Side chains at the interface between a minibinder and a GNAT acetyltransferase

The target was an acetyltransferase (GNAT) domain-containing protein from Bacteroidota, and the sequence used may represent one domain of it. Enzymes of this family typically transfer an acetyl group from acetyl-CoA to a substrate.

Target sequence: MLFRETQVTDIPQLSKVRLSVQENRLSNPALVTAQHYHDYLSRRGKGWLCEVGGTVVGFAIADLQDHSIWALFVHPDYQGQGIGKRLHDLLLRWYFQQTRHAIWLSTGPGTRAAAFYRRQGWHETGRTKSGKIRFEREAD

Starting minibinder, 83 residues: DRTMKLLLFLVNAAHDSKELRDAFRAAAGKDDKEAMARLAERLRALLREAGMGEFTVEEVLKQLDYLAANDDTDFNQESFYSS

This is the structural model for those sequences.
């Protein structure tokens, strides 16, 4: 397994991983574009990925402008191997080197992701309009 | 298609403008129908300026309500599997 920062040339594989997951599926995938990924990776934040044999199997993207985890996904076939935790930790370490502002995210209720974020010290702060759990985490 | 064209415009406007994004979130979070209607009128003007054609306030409001009720905005997309 290799963990590294994402580059804009990685975007096709990131999109493939995003579309492969079953939890928090996009209602309309066409509304998340390659240009959105490019903007998050170039001017709004930074991303990290895990690759196995040149194939991207997981990624995470931070949004410094909106103070959030914009994306954190692991391909279903590679789950249960600590990839998500390592991507999460890489993202948070970088994010809190850039700012002391609390970081937020949202994820579906009753998901394994929600359980994961509780274990990682995130606090529930409410619900989004769509019914997702809003989590926040402060700088250590 | 006309609906998809409108949806992409709205998503991109919120992506590109923190002020519009914050206004949308405030109106949706407070269920403030008057604020949402004012935002829809602003977005209609932006649609005309962008050459996207004429949309009714009702058409814009319908799509803003859709975006508020769904996780298709670029602000709320997270998912993680771990075991």
């Amino acid at each position: 397994m290799l963990f590294r920062e994402t580059q804009v040339t990685d975007i096709p594989q990131l999109s493939k991983v995003r579309l492969s997951v079953q939890e928090n599926r996009l209602s309309n995938p066409a509304l998340v574009t390659a240009q959105h990924y490019h903007d998050y990776l170039s001017r709004r934040g930074k991303g990290w990925l895990c690759e196995v044999g040149g194939t991207v199997v997981g990624f995470a993207i931070a949004d410094l402008q909106d103070h959030s985890i914009w994306a954190l996904f692991v391909h279903p076939d590679y789950q249960g191997q600590g990839i998500g935790k390592r991507l999460h930790d890489l993202l948070l370490r970088w994010y809190f080197q850039q700012t002391r502002h609390a970081i937020w995210l949202s994820t579906g209720p009753g998901t394994r992701a929600a359980a994961f974020y509780r274990r990682q010290g995130w606090h529930e702060t409410g619900r989004t309009k769509s019914g997702k759990i809003r989590f926040e985490r402060e700088a250590d | 298609d006309r609906t998809m064209k409108l949806l992409l415009f709205l998503v991109n406007a919120a992506h590109d403008s923190k002020e519009l994004r914050d206004a949308f979130r405030a109106a949706a979070g407070k269920d403030d129908k008057e604020a949402m209607a004012r935002l829809a009128e602003r977005l209609r003007a932006l649609l005309r300026e962008a050459g996207m054609g004429e949309f009714t306030v009702e058409e814009v409001l319908k799509q803003l309500d859709y975006l508020a009720a769904n996780d298709d905005t670029d602000f709320n997309q997270e998912s993680f599997y771990s075991s």

The site on the target included a loop carrying Ser27, Asn28 and the hydrophobic Leu31, followed by a helix presenting His36, Asp39, Tyr40, Arg43 and Arg44. Strands supplied nonpolar residues such as Trp70, Leu72, Phe73 and Leu105, while Asp66, Lys129 and Lys132 offered further charges.

Nothing here was measured: the structures were predicted, and every binding outcome was inferred from them. Each variant was made from the best design up to that point, called the working design, and compared with it. The starting minibinder was the first working design.

The mutation L7H changed a leucine in the binder's first helix that only grazed the target's Asn28 and Leu31. It was predicted to be severely damaging. The variant could not be placed reliably on the target, so no contacts could be assigned to His7. A polar ring may have been a poor neighbour for Leu31, although the faint original contacts did not explain so large a loss.

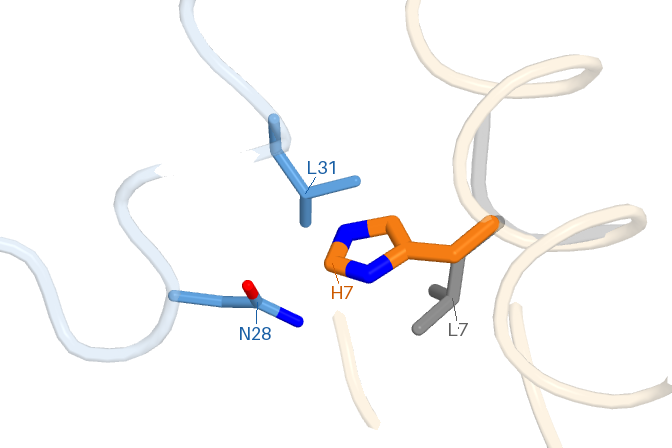
L7H overlaid on the working design's pose, with the old side chain in gray, the new one in orange, and target residues Asn28 and Leu31 in blue. Throughout, dashed lines are the polar contacts of just the one model drawn; the text goes by what most predictions agree on, which may be fewer bonds.

One position along the helix, L8G removed the side chain of Leu8, which rested against the target's Leu31. This too was predicted to be highly damaging, and no dependable binding arrangement emerged. Glycine offers almost no hydrophobic surface and tends to destabilize helices, so the mutation may have cost both a contact and the structure supporting it.

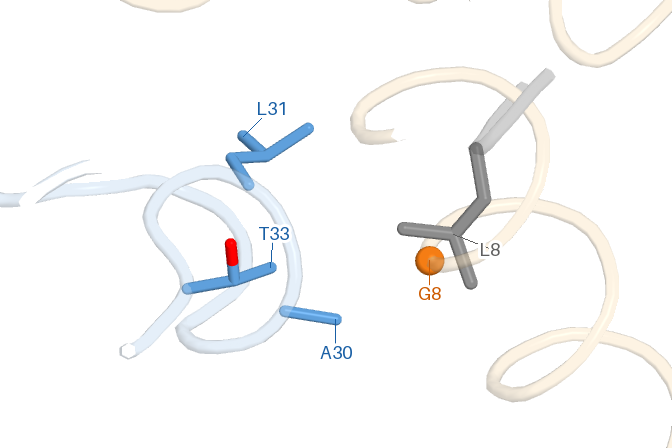
L8G beside target residues Ala30, Leu31 and Thr33.

N12L replaced an asparagine of the first helix that formed a hydrogen bond with the target's His36. The prediction was of a strongly damaging change, with the binder's position left uncertain. Leucine is close to asparagine in size, but its side chain cannot form hydrogen bonds, which suggested that filling the space was not enough.

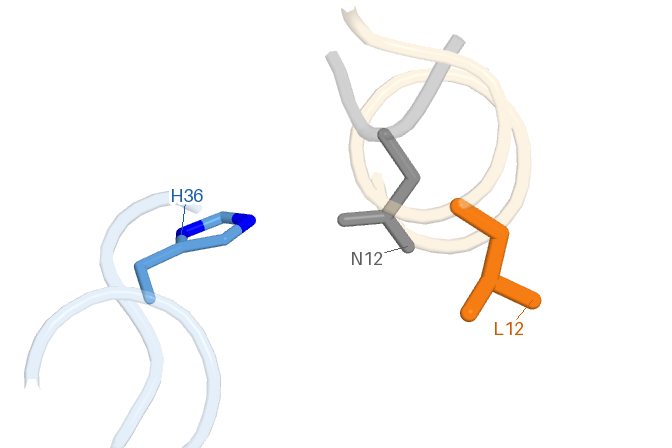
N12L overlaid on the working design's pose, near the target's His36.

In N12T, the same hydrogen-bonding partner of the target's His36 became threonine. Threonine was also predicted to be severely damaging, and it gave no trustworthy model of the complex. Its hydroxyl has a shorter reach than the asparagine amide, and its branched shape is not well suited to a helix. Taken together, the two replacements suggested that this position needed a polar group at a particular distance and angle.

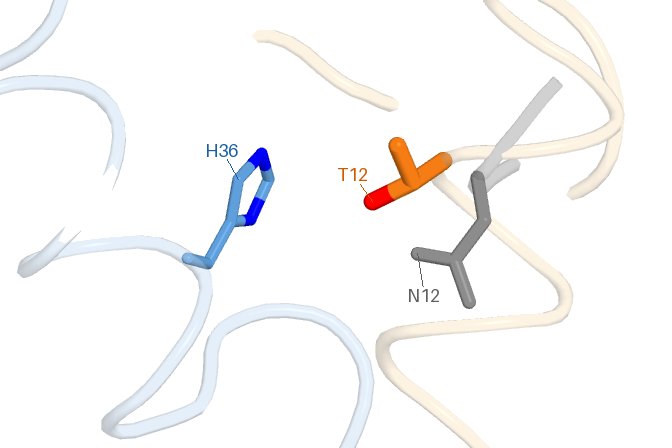
N12T with the target's His36.

L7F put phenylalanine in place of the binder's Leu7, which lay in light contact with Asn28 and Leu31 of the target loop. The result was predicted to be very damaging, and the new contacts could not be established. Since a polar ring and a nonpolar ring both fared badly here, shape may have mattered more than hydrophobicity alone, either at the interface or within the binder's own fold.

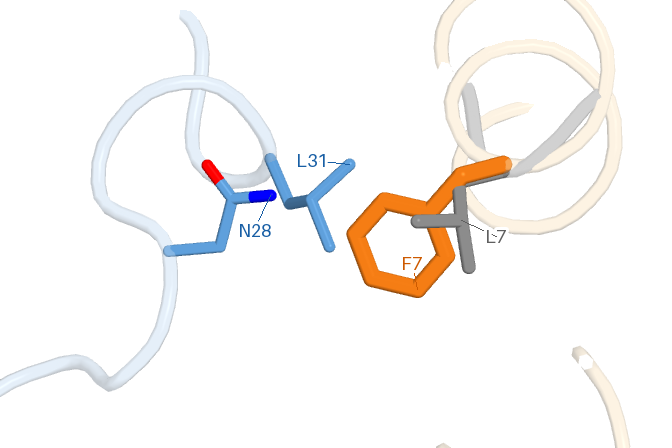
L7F superimposed on the working design's pose, with target residues Asn28 and Leu31.

F75W enlarged Phe75, a residue in the binder's long C-terminal loop that had no consistent contact with the target. The mutation was predicted to be damaging, though less so than the preceding ones. No reliable placement was found for this variant. The larger ring might have disturbed the shape of the loop, but the contacts offered no explanation.

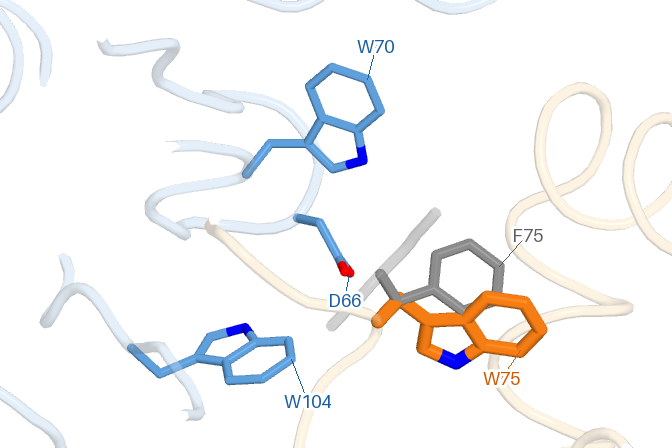
F75W overlaid on the working design's pose, with target residues Asp66, Trp70 and Trp104.

Near the start of the first helix, M4Y replaced a methionine that lay against the target's Ala30 and Leu31. Tyrosine was predicted to be strongly damaging, and it left the binding arrangement unresolved. Methionine can bend to follow a surface, and a rigid, bulkier ring probably could not fit against this loop in the same way.

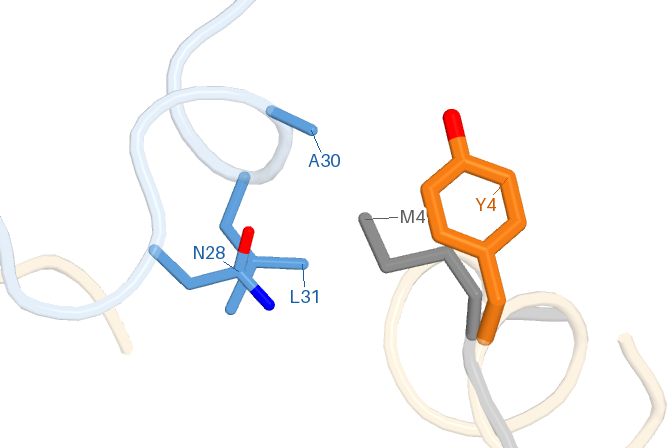
M4Y superimposed on the working design's pose, beside target residues Asn28, Ala30 and Leu31.

S83N altered the binder's C-terminal serine, which brushed the target's Gln79 and Gly80. It was predicted to be tolerated, with no clear gain, and was not carried forward. Asn83 lightly touched the target's Gly80 and Gly82, and the binder shifted. Binder residues Asn70 and Asp74 lost their respective hydrogen bonds to the target's Ser27 and Tyr40, and the binder's Asp71 stopped packing against the target's Lys132. The neutral outcome suggested that these contacts contributed little, or that the shift made up for them.

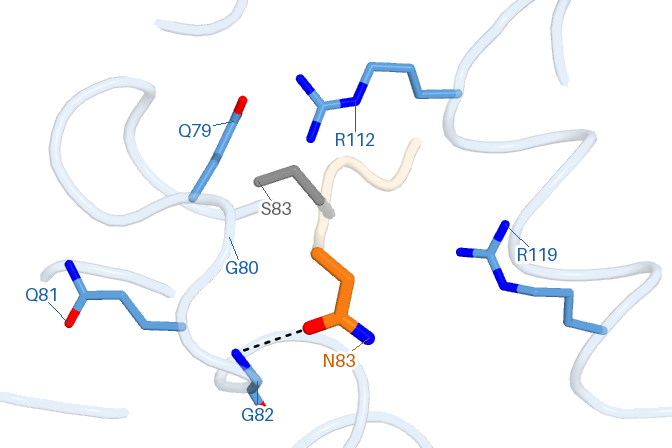
S83N with target residues Gln79, Gly80, Gln81, Gly82, Arg112 and Arg119.

D74G removed the side chain of Asp74, the binder loop residue that hydrogen-bonded to the target's Tyr40. The mutation was predicted to be advantageous, and this variant became the working design. Gly74 made only light contact with the target's Leu31, Val32, Tyr40 and Trp70. Farther along the binder, Glu78 gained a hydrogen bond to the target's Ser106, and Ser82 gained one to the target's Gln79. In exchange, the binder lost the hydrogen bond from Asn70 to target Ser27, the packing of Asp71 against target Lys132, and the hydrogen bond from Asp72 to the backbone of target Asn28. Glycine may have helped by removing a charge from largely nonpolar surroundings, or by letting the loop adopt a shape less accessible to aspartate.

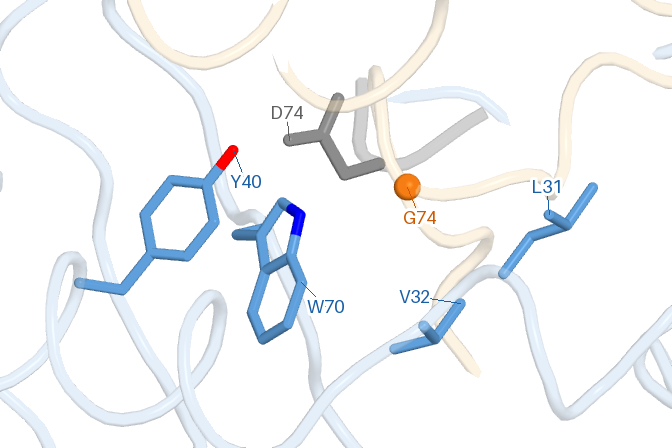
D74G among target residues Leu31, Val32, Tyr40 and Trp70.

H15Y changed a histidine in the binder's first helix that packed against the target's His36, Tyr40 and Arg44. It also hydrogen-bonded to Asp39 and Arg44, with a further backbone hydrogen bond to Arg44. The substitution was predicted to be severely damaging. Tyr15 still lay against His36 and Tyr40 and formed a hydrogen bond to His36, but the links to Asp39 and Arg44 were gone. The binder's Asp16 was no longer close to the like charge of the target's Asp39, a relief that evidently did not compensate. Histidine's compact ring, able to donate and accept hydrogen bonds, probably suited this polar helix face better.

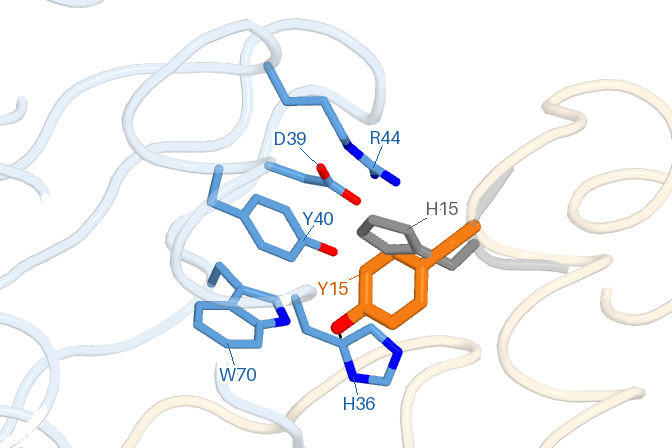
H15Y with target residues His36, Asp39, Tyr40, Arg44 and Trp70.

At the end of the binder's fourth helix, A69E replaced an alanine that just reached the target's Ser130. Glutamate was predicted to be tolerated, and the working design stayed as it was. Glu69 packed against the target's Lys129 and formed a salt bridge with it, while the binder's Asp71 regained its packing against the target's Lys132. However, the hydrogen bonds from binder Glu78 to target Ser106 and from binder Ser82 to target Gln79 disappeared. The gains and losses may have roughly cancelled.

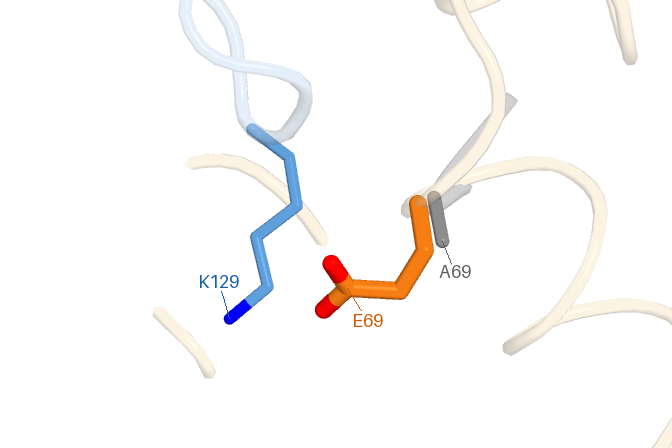
A69E beside the target's Lys129.

F80K put lysine in place of the binder's Phe80. In the working design, this loop residue packed against the target's Glu23, Phe73 and Gln79 and shared a backbone-to-backbone hydrogen bond with Leu72. The change was predicted to be highly damaging, and the binder could no longer be positioned with confidence. A flexible, charged chain was probably a poor substitute for a ring that helped seat the loop on a nonpolar strand.

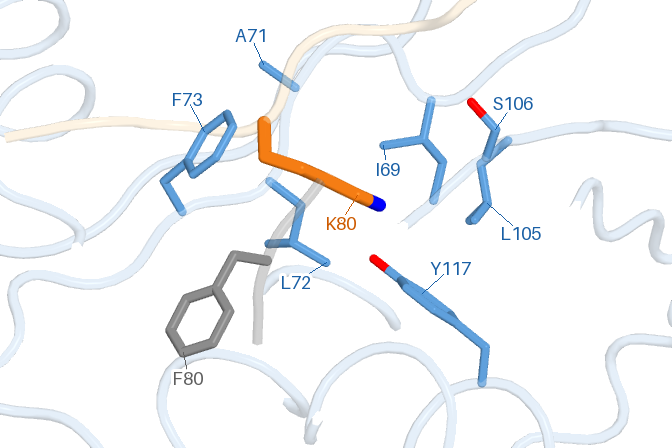
F80K overlaid on the working design's pose, with target residues including Ile69, Leu72, Phe73, Leu105 and Tyr117.

A68D introduced aspartate at Ala68, which sat in the binder's fourth helix against the target's Lys129. Despite the neighbouring positive charge, it was predicted to be strongly damaging. There was no dependable complex in which to look for a salt bridge. Aspartate is a much poorer helix former than alanine and is costly to shield from water, and either property could have outweighed its attraction to lysine.

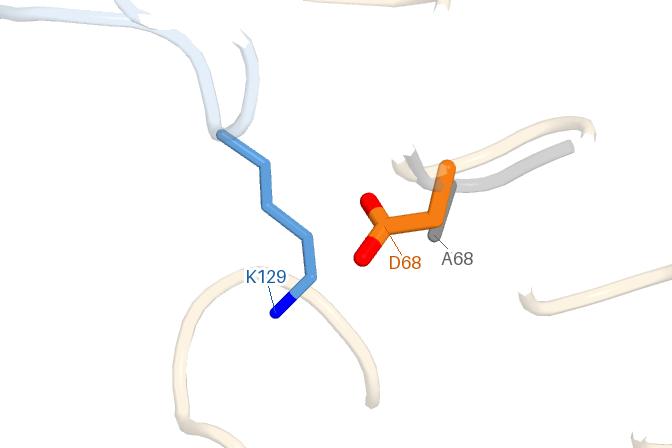
A68D superimposed on the working design's pose, near the target's Lys129.

In the binder's second helix, K18R exchanged one positive residue for another at a position that grazed the target's Gln65. The exchange was predicted to be tolerated and was not retained. Arg18 found no lasting partner, and the binder's Arg21 and Glu78 lost their respective hydrogen bonds to the target's Gln65 and Ser106. Preserving the charge at a lightly engaged position probably limited the effect.

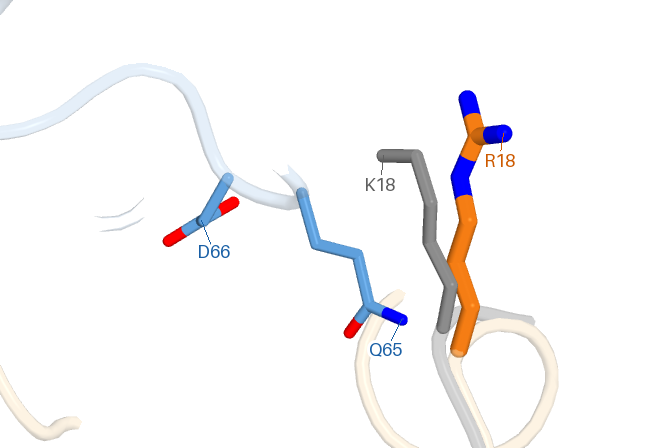
K18R with target residues Gln65 and Asp66.

F75L+F80D changed both phenylalanines of the binder's C-terminal loop. Phe75 had no persistent target contact, whereas Phe80 lay against the target's Glu23, Phe73 and Gln79 and paired with the backbone of Leu72. Together the mutations were predicted to be damaging. The binder adopted a different pose, in which Asp80 packed against the target's Val21, Phe73 and Val74 and hydrogen-bonded to Gln79, while Leu75 had no regular partner. Placing a charge among nonpolar residues may have been costly, in keeping with F80K, but neither mutation was tested alone and the loss could not be assigned to either.

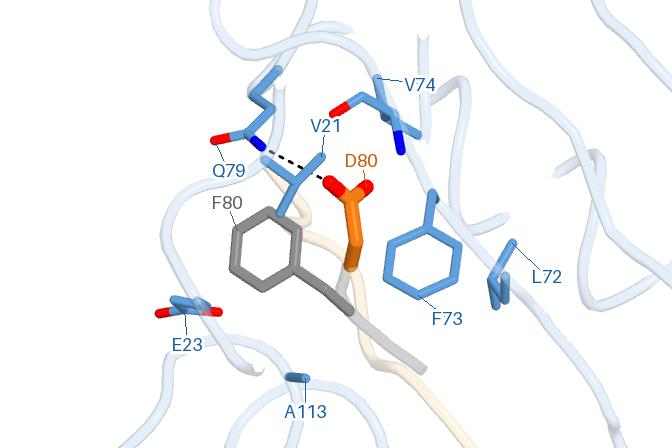
F80D from the F75L+F80D variant, with target residues including Val21, Phe73, Val74 and Gln79.

V11Y replaced Val11, another residue of the first helix in contact with the target's Leu31. A severely damaging effect was predicted, with no reliable placement of the binder. Tyrosine was probably too large for the space that valine occupied, which echoed the results for rings at binder positions 4 and 7.

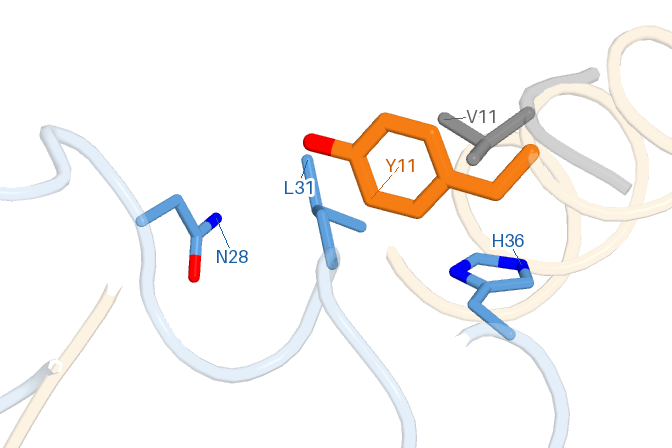
V11Y overlaid on the working design's pose, with target residues Asn28, Leu31 and His36.

E78N shortened and neutralized the binder's Glu78. This loop residue packed against the target's Asn24, Ser106 and Lys132, with a hydrogen bond to Ser106 and a salt bridge to Lys132. Asparagine was predicted to be advantageous, and E78N joined D74G in the working design. Asn78 packed against the target's Leu105 instead, and elsewhere the binder's Lys18 gained a salt bridge with the target's Asp66. The local contacts alone did not explain the improvement. One possibility was that a smaller, uncharged residue was easier to bury against the target's strands, since a salt bridge does not always repay the cost of taking a charge out of water.

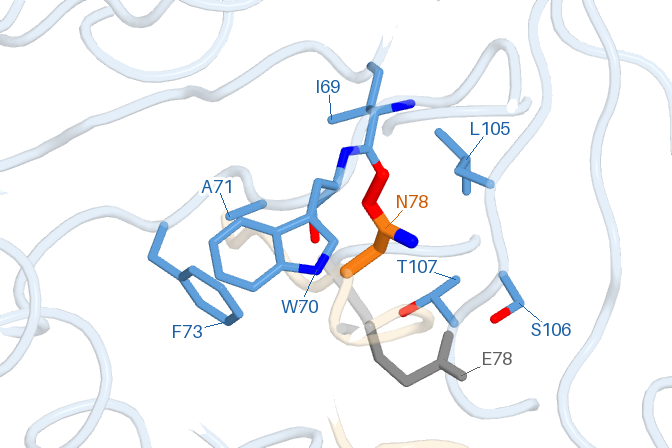
E78N with target residues including Trp70, Phe73, Leu105 and Ser106.

G29E+A69E added glutamates to the binder's second and fourth helices. Gly29 had no sustained contact with the target, and Ala69 only brushed the target's Ser130. The pair was predicted to be advantageous, and both mutations entered the working design. The contacts did not show why: Glu29 still had no consistent partner, and Glu69 merely grazed Ser130, without the salt bridge seen earlier. Replacing glycine may have steadied the second helix, or the added negative charge may have complemented the target's Lys129 and Lys132 from a distance. A69E alone had been neutral, but that was before E78N, so neither mutation could be given sole credit.

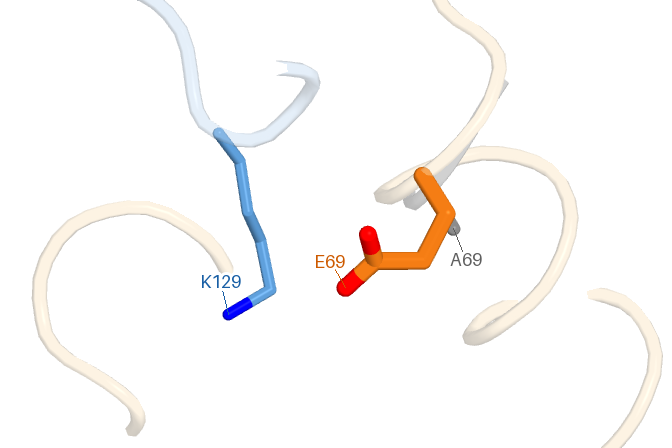
A69E from the G29E+A69E variant, with the target's Lys129.

E69P put proline in place of the binder's new Glu69, which lightly touched the target's Ser130. It was predicted to be very damaging and was not kept. The binder took up a different pose, with Pro69 in faint contact with the target's Lys85. Because alanine and glutamate had both been accommodated here, the likely cause lay in the backbone. Proline lacks an amide hydrogen and may have distorted the end of the helix from which the long binding loop emerged.

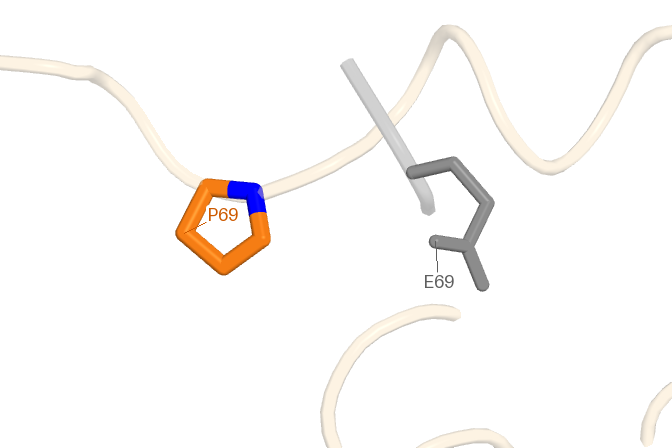
E69P with the earlier binder overlaid on the variant's pose and no target residue near enough to be drawn.

The best design overall carried G29E+A69E+D74G+E78N. It was predicted to be far better than the starting minibinder, and its interface was modelled with confidence.

Final sequence: DRTMKLLLFLVNAAHDSKELRDAFRAAAEKDDKEAMARLAERLRALLREAGMGEFTVEEVLKQLDYLAENDDTGFNQNSFYSS

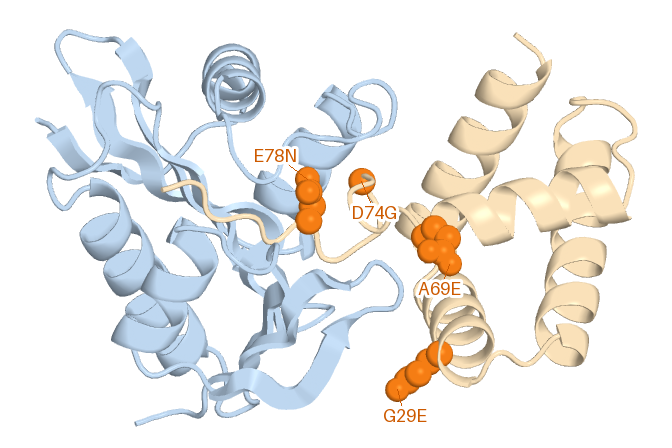
The whole final complex, with the target in pale blue, the binder in pale orange and the side chains that differ from the start as orange spheres.

Overall, the predictions favored a binder that held this target with a closely fitted helix and an extended loop. On the first helix, Met4, Leu7, Leu8 and Val11 gathered around the target's Leu31, where nonpolar side chains without rings were preferred. Beside them, the binder's Asn12 offered an amide to the target's His36, and His15 fitted a small polar ring against His36, Asp39 and Tyr40.

In the binder's loop, the predictions favored glycine at position 74 and asparagine at position 78 over the acidic residues they replaced, together with phenylalanine at position 80. In the final model, the backbone of Gly74 hydrogen-bonded to the target's Leu31, Tyr40 and Trp70. The binder's Ser79 and Phe80 paired with the backbone of the target's Trp70 and Leu72, respectively, and Phe80 also packed against Asn24, Phe73 and Lys132. Salt bridges joined binder Lys18, Arg21 and Arg25 to target Asp66, binder Asp31 to target Lys129, and binder Asp71 to target Lys132, although their individual worth was not tested. Glutamates at binder positions 29 and 69 were favored as a pair.

The changes that the predictions disfavored in the binder were rings at positions 4, 7 and 11, glycine at 8, leucine or threonine at 12, tyrosine at 15, aspartate at 68, proline at 69, tryptophan at 75, and lysine, and possibly any charge, at 80. What they favored was a snug aliphatic surface around the target's Leu31, well-placed polar groups facing its His36 and Asp39, and a largely uncharged stretch of loop lying along its strands.